Fitting a nanobody to a class A beta-lactamase domain

How does a binder grip a surface where oily side chains lie among charged ones? Covering hydrocarbon releases water and is usually favorable, but covering a polar group costs energy unless it finds a new partner. That is the problem at this site, a patch of helix, strand and loop on an Actinomycetes protein containing a class A beta-lactamase catalytic domain. All structures and outcomes here are computed, not measured.

The target sequence is: MRSQTEWSILAVEADTGEVLIESDPDLLLPTASVGKVFLLHHLAELLDEDESLGRLLLRKDSVEPVADSGLWQHLDVPALTLNDCARLVGAVSDNLATNVLLDHVGLAPVQAVASRLAPGGSMLNDSVRDVRTPEDPPTLSLGCAADWVAYFRTPHPTVLSWLAPATDLSMVSSAFGLDPLAHTGPVPTDLANRLQVWSKTGTDDGVRAEVGLLDVAGRRAAYAVICRFEGEVVPVLGQMRAYGTLLLDVLQGG

The starting nanobody, numbered sequentially like the target, is: ELQLVESGGGLVQAGGSLTVSCAASGRTIFTLDLAWSRQAPGKERELVAGIDEYGLTLYADTVKGRFTISRDNAKNTLYLQMNSLKPEDTAMYYCAATDGILGRDVENYDYWGQGTQVTVSG

The predicted pose of the binder on its target:
Amino acid sequence: MRSQTEWSILAVEADTGEVLIESDPDLLLPTASVGKVFLLHHLAELLDEDESLGRLLLRKDSVEPVADSGLWQHLDVPALTLNDCARLVGAVSDNLATNVLLDHVGLAPVQAVASRLAPGGSMLNDSVRDVRTPEDPPTLSLGCAADWVAYFRTPHPTVLSWLAPATDLSMVSSAFGLDPLAHTGPVPTDLANRLQVWSKTGTDDGVRAEVGLLDVAGRRAAYAVICRFEGEVVPVLGQMRAYGTLLLDVLQGG
Amino acid sequence: ELQLVESGGGLVQAGGSLTVSCAASGRTIFTLDLAWSRQAPGKERELVAGIDEYGLTLYADTVKGRFTISRDNAKNTLYLQMNSLKPEDTAMYYCAATDGILGRDVENYDYWGQGTQVTVSG
């Protein structure tokens, strides 16, 4: 194991909990945007209580501009429904929509959700920032593979619906042969297997993470692959793809 | 050139434990994915356990919970701890390595040892 690269990895058969692959599943590492799933879960619970909240219009200008991932920062539309903000967070990890949602519901309730769901210490620590100062939390989120696998064994169905159109298939999911822009249902692969993934990625300097649920012809794996590293990112992405290939092999052969 | 030499095989009673080792020479193992396979009389060689360069592990269903693969990169050595042994575990055990991707098929592996015999008596 190289001293500059740390992994937290777990995949289980979702129905039985049988461990398929693992490495340091309790190791807590930075996970960047993966922690946005706690926000999505909180919203899903609010919608369970009052579905009409999903039609509430939220304004872009309720928060400071924020860059990087997302589409809303590039659109002219000044307001989106709560549902559409959640869809943007799931589909493209939209930073502006994340912060608008956090401004509306509060970070503290989202952290209470994380404390309940994630006994290993996985957490959304902050809103998204373009620049972090020493007074800010040092990371957007922390996570371990065990917490995220536990979540994706019994995920909230509304959260899955928001993650289904996720466009970032560059990490573990790059092994699955899916069209990143059109995969929101079970699709045939080149071996006529039906495959579907629901995933959330996290990207930062020295951070690549992917957590989710993979269904291959009715067999399901809940998985998390989290990496903190120094140096070049392309080898890390190659290794994450290799873990995706291994996950397919183990799930199909088991 | 990488060479792999297994040791530690022997005769053990059912329910017992045994550790086999694989010493590597000619090259360090810390960038390699490693595995143990076994071949019982009259059967095809099968992968038993694998461990990648980062410590990720996988196991065949028949040994999960009983066997533990580990590596010591400083000693250039791969281990297989076998507990709760059964007569069905009787086989020649082979150490394997690859520069490629860890996997469940023997064809994934480029380098092989000569094996060490494990015999489990009832």
């Amino acid at each position: 194991m190289r001293s500059q690269t740390e992994w937290s990895i777990l995949a289980v058969e979702a129905d039985t909990g049988e461990v398929l692959i693992e490495s340091d599943p309790d190791l807590l590492l930075p996970t960047a945007s993966v922690g946005k799933v706690f926000l999505l879960h909180h919203l899903a619970e609010l919608l369970d209580e009052d579905e009409s909240l999903g039609r509430l219009l939220l304004r872009k200008d309720s928060v400071e501009p924020v860059a990087d991932s997302g589409l809303w920062q590039h659109l002219d539309v000044p307001a989106l429904t709560l549902n559409d903000c959640a869809r943007l967070v799931g589909a493209v990890s939209d930073n502006l929509a994340t912060n608008v949602l956090l401004d509306h519901v509060g970070l503290a309730p989202v952290q209470a959700v994380a404390s309940r769901l994630a006994p290993g210490g996985s957490m959304l620590n902050d809103s998204v920032r373009d620049v972090r100062t020493p007074e800010d939390p040092p990371t957007l989120s922390l996570g371990c593979a065990a917490d995220w696998v536990a979540y994706f064994r019994t995920p909230h169905p509304t959260v899955l619906s928001w993650l289904a159109p996720a466009t970032d298939l560059s990490m573990v999911s790059s092994a699955f042969g899916l069209d990143p822009l059109a995969h929101t249902g079970p699709v045939p692969t080149d071996l006529a297997n039906r495959l579907q993934v629901w995933s959330k990625t996290g990207t930062d300097d020295g951070v690549r993470a992917e957590v989710g649920l993979l269904d291959v012809a009715g067999r399901r794996a809940a998985y998390a692959v989290i990496c903190r590293f120094e140096g070049e990112v392309v080898p890390v992405l190659g290794q994450m793809r290799a873990y995706g290939t291994l996950l397919l092999d183990v799930l199909q052969g088991g | 050139e990488l060479q792999l030499v297994e040791s530690g095989g022997g005769l053990v009673q059912a329910g017992g434990s045994l550790t086999v080792s694989c010493a590597a020479s000619g090259r360090t193992i810390f960038t390699l994915d490693l595995a143990w396979s076994r071949q019982a009389p009259g059967k095809e060689r099968e992968l038993v356990a694998g461990i990648d360069e980062y410590g990720l592990t996988l196991y065949a269903d028949t040994v999960k919970g009983r066997f533990t693969i580990s590596r010591d990169n400083a000693k250039n050595t791969l281990y297989l701890q076998m507990n709760s042994l059964k007569p069905e575990d009787t086989a020649m055990y082979y150490c394997a390595a690859t520069d490629g991707i860890l996997g469940r098929d023997v064809e994934n592996y480029d380098y092989w040892g000569q094996g060490t015999q494990v015999t489990v008596s009832g």

From the binder's CDR2 loop, D52, Y54, L56 and L58 rest against the target, E53 forms a salt bridge with target R2, and T57 pairs its backbone with that of target E22. CDR3 contributes I101 and R104, while framework K64 forms a salt bridge with target E18. Each trial makes a replacement in the working design, the best so far.

What verdict describes the predicted effect of R104T on binding? Improvement. In CDR3, the arginine lies against target V250 and hydrogen-bonds to its backbone. Threonine instead touches target D249 and G254 and hydrogen-bonds with D249. A compact side chain may suit this helix end better than a long, flexible one. R104T enters the working design.

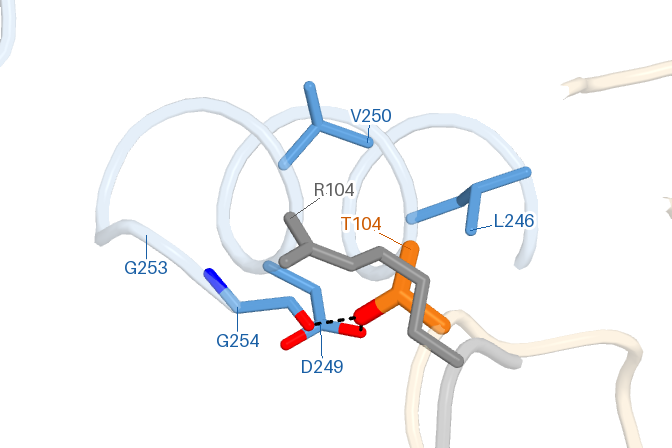
R104T near target D249, V250 and G254, with the old side chain gray, the new one orange and target residues blue. Throughout, dashed lines are the polar contacts of just the one model drawn; the discussion ignores those that don't recur across predictions.

If the working design acquires I101V, which way does predicted binding move? Downward. Both side chains reach from CDR3 to target A242, but valine is a carbon smaller and probably covers that part of the helix less fully. I101 stays.

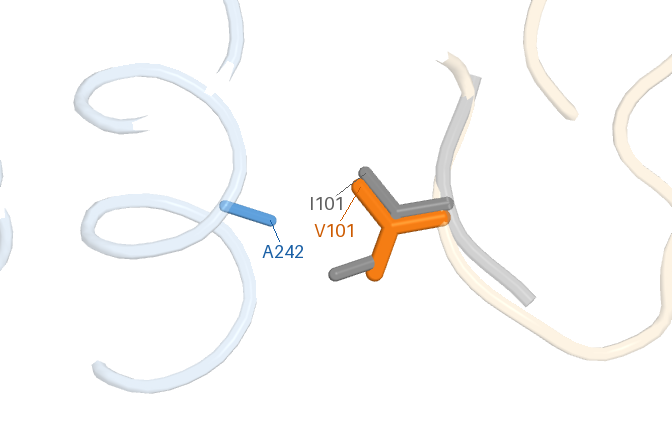
I101V beside target A242.

Is the T104V variant predicted to be a stronger or weaker binder? Neither; it is about on par. Valine rests on target V250 in place of D249 and G254. The hydrogen bonds go, but so does a close approach between the negative charges of binder D105 and target D249. These changes may offset each other, or the shared branched shape may matter more than the hydroxyl. T104 remains.

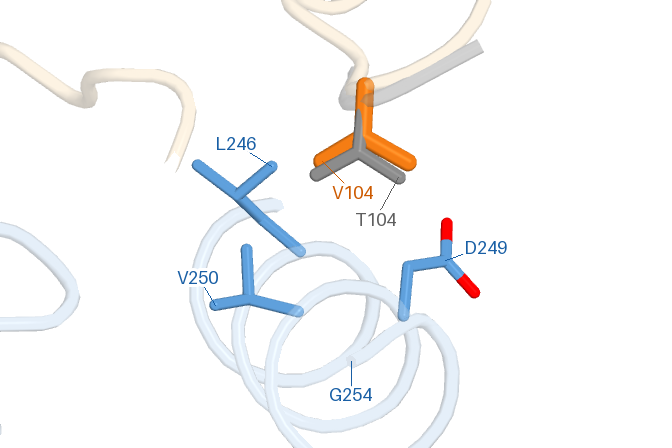
T104V with target D249, V250 and G254.

Is modelled binding diminished by L102W? Yes, greatly. This CDR3 leucine only grazes target L246, and the tryptophan variant cannot be placed reliably on the target. The large ring may crowd the interface or disturb the loop, though there are no new contacts to confirm either. Leucine stays.

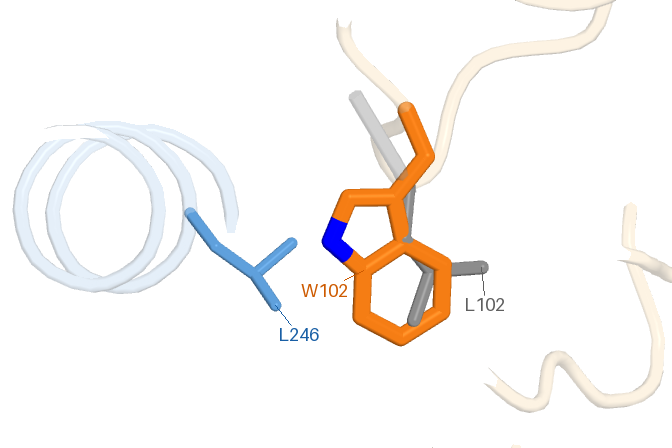
L102W laid onto the working design's pose, near target L246.

Does L58T leave predicted binding better or worse? Far worse. The CDR2 leucine meets target L246, hydrocarbon against hydrocarbon, whereas threonine yields no dependable bound arrangement. A shorter, more polar side chain presumably covers this oily spot poorly, and the replacement is dropped.

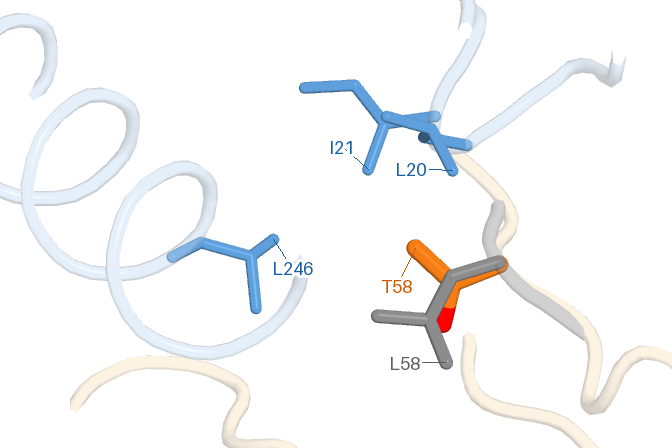
L58T overlaid on the working design's pose, with target L20, I21 and L246.

What is the computed consequence of L56A for binding? Decline. Leucine reaches from CDR2 to target I9, I21 and Y243, spanning strands and helix, while alanine keeps only Y243. Binder D52 gains a hydrogen bond to target Q239, and binder D105 no longer sits close to target D249, but these apparently fail to repay the lost nonpolar contact. L56 is retained.

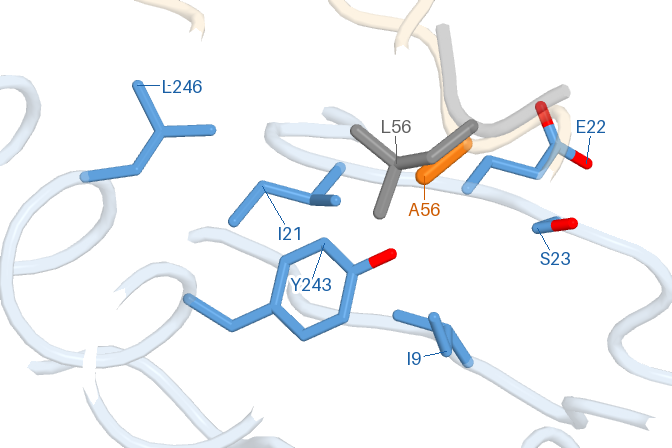
L56A among target I9, I21 and Y243.

Suppose we make T104A: where is binding expected to go? Sharply downward. Threonine engages target D249 and G254, but with alanine the model finds no convincing complex. Since valine also lacks a hydroxyl and is tolerated, the likelier cause is loss of side-chain bulk. We keep threonine.

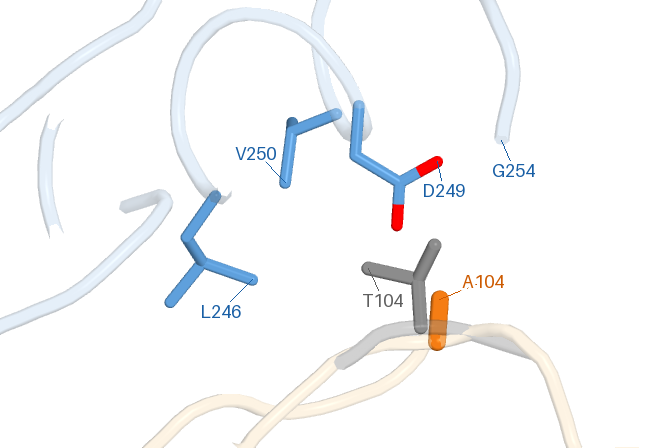
T104A laid onto the working design's pose, near target D249, V250 and G254.

Does Y54D make a stronger or weaker binder in the prediction? Much weaker. The CDR2 tyrosine lies against target R2, W7 and Q239, and with aspartate the binder's placement becomes uncertain. A negative charge near arginine might look attractive, but it seems no substitute for a broad aromatic face. Y54 stays.

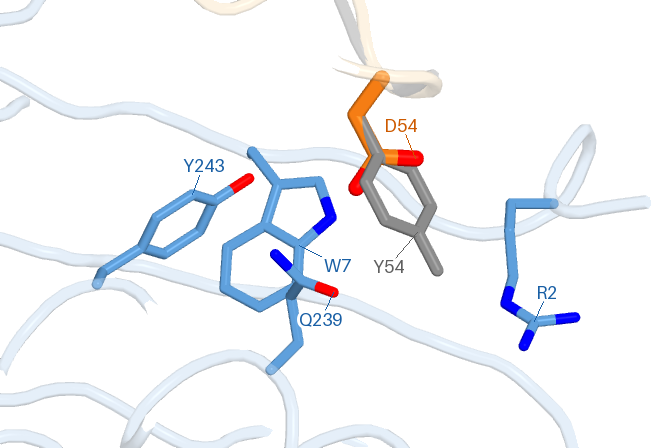
Y54D superimposed on the working design's pose, with target R2, W7 and Q239.

Does L102D diminish predicted binding? Yes, severely. Leucine's light touch on target L246 gives way to a complex that cannot be modelled with confidence. So slight a contact does not explain the loss. With tryptophan also disfavored, leucine may be helping to shape CDR3, and it remains.

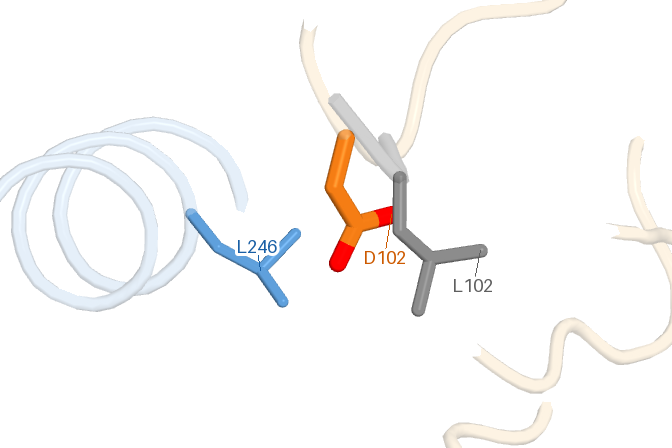
L102D overlaid on the working design's pose, beside target L246.

Is modelled binding better or worse with I101Y? Better. Isoleucine touches target A242, and tyrosine extends to Q239 as well, suggesting that a larger side chain covers more of the helix. The gain comes even though binder T104 loses its hydrogen bonds and packing with target D249. I101Y joins R104T in the working design.

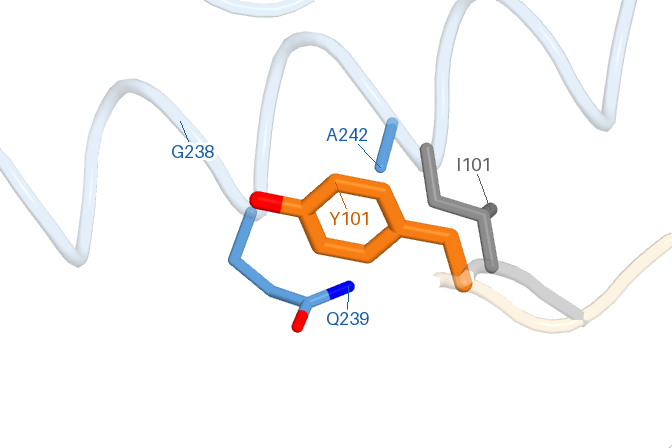
I101Y with target G238, Q239 and A242.

Which word sums up predicted binding after D52F? Decline, and a steep one. This CDR2 aspartate both touches and hydrogen-bonds to target Y243, while the phenylalanine variant has no trustworthy fit. The lost bond, the added bulk or both could be responsible. D52 is kept.

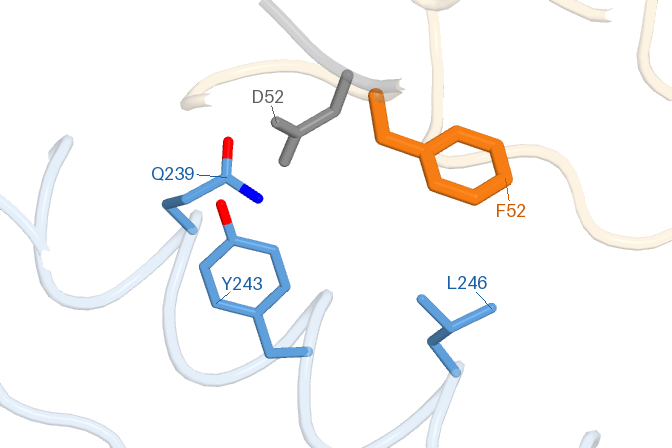
D52F laid onto the working design's pose, with target Q239, Y243 and L246.

If L102D is made now, with binder Y101 present, which way does computed binding move? Far downward again. Leucine still just brushes target L246, and aspartate again leaves the binding arrangement unresolved. The neighboring tyrosine does not appear to make a charge acceptable here, so L102 stays.

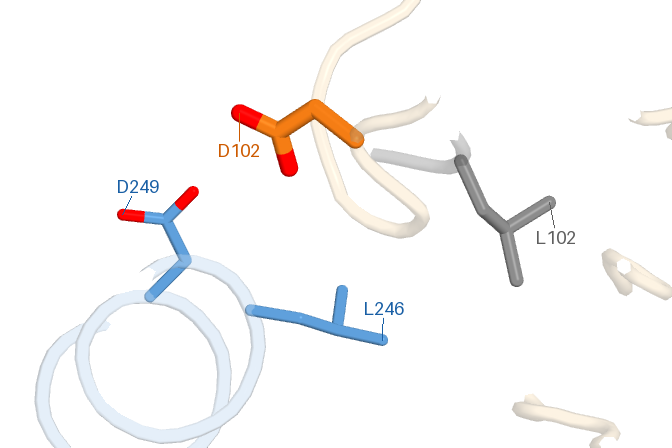
L102D superimposed on the working design's pose, near target L246 and D249.

Should we expect Y101F to bind more strongly or more weakly? Neither; the prediction is about level. Both rings contact target Q239 and A242, and binder L56 additionally reaches target S23 in the variant. The ring therefore seems to matter more than the hydroxyl. The working design keeps Y101.

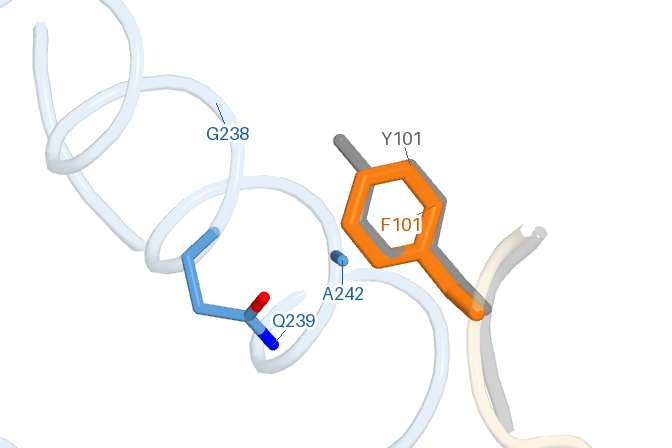
Y101F beside target G238, Q239 and A242.

Is predicted binding diminished in the L58F variant? No; it is greatly enhanced. Leucine contacts target L246, while phenylalanine spans L246 and V250, a helical turn apart. Elsewhere, binder L56 gains contact with target S23, and binder T104 with target D249 and G254. The ring plausibly covers the oily patch more fully and helps both loops settle. L58F is carried forward.

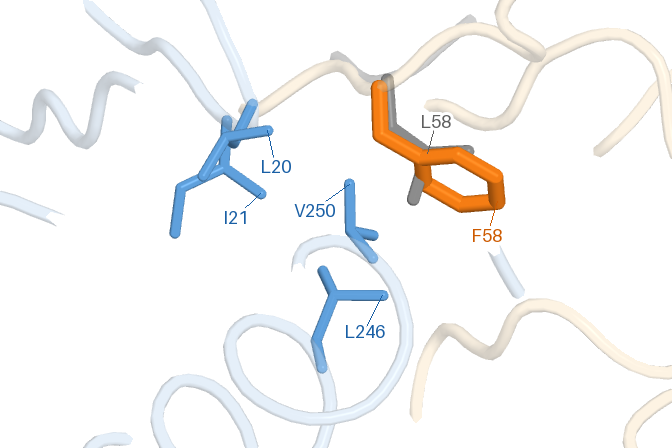
L58F among target L20, I21, L246 and V250.

Does T104I leave the design binding better or worse? Neither; modelled binding looks about equal. Isoleucine preserves threonine's contact with target D249 but loses G254. Like threonine and valine, it branches next to the backbone, supporting the idea that shape counts here. T104 stays.

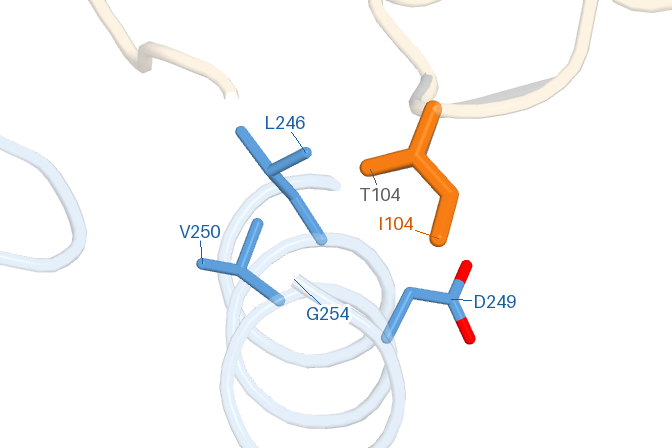
T104I with target D249, V250 and G254.

What word fits the predicted effect of Y101T on binding? Decline. Threonine holds on to target A242 but loses tyrosine's contact with Q239. As with valine at this position, a short side chain probably covers too little of the helix. Tyrosine remains.

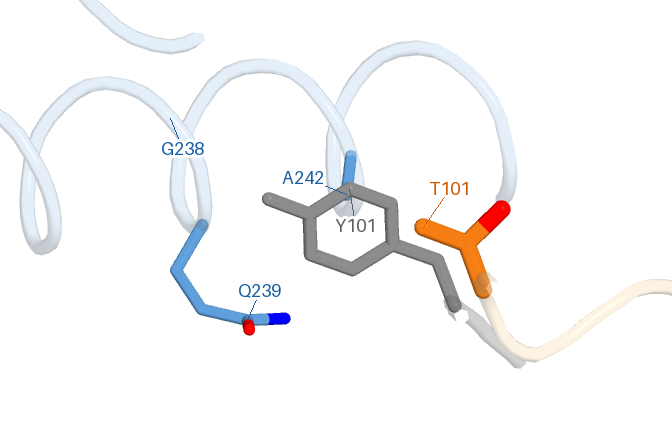
Y101T near target G238, Q239 and A242.

The best design overall carries L58F, I101Y and R104T, and is predicted to bind far better than the start.

Its sequence is: ELQLVESGGGLVQAGGSLTVSCAASGRTIFTLDLAWSRQAPGKERELVAGIDEYGLTFYADTVKGRFTISRDNAKNTLYLQMNSLKPEDTAMYYCAATDGYLGTDVENYDYWGQGTQVTVSG

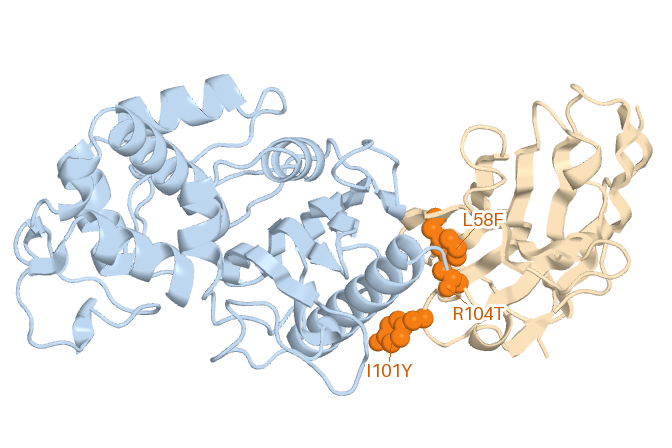
The final complex, with the target pale blue, the binder pale orange and the side chains from L58F, I101Y and R104T as orange spheres.

What, then, does this target want? The predictions favor broad nonpolar coverage by the binder: phenylalanine at 58 over target L246 and V250, leucine at 56 across target I9, I21 and Y243, tyrosine at 54 against target W7 and Q239, and tyrosine or phenylalanine at 101 along target Q239 and A242. At binder position 104 they favor a compact branched side chain, with no evident need for a hydroxyl.

Polar contacts accompany this packing. Binder D52 is preferred to phenylalanine beside target Y243, so rings do not help everywhere. The salt bridges from binder E53 and K64 and the backbone pairing of T57 persist, though no trial tests them. The predictions argue against shrinking binder positions 54, 56, 58 or 101, against cutting 104 down to alanine, and against tryptophan or aspartate at 102, where leucine seems to matter despite hardly meeting the target.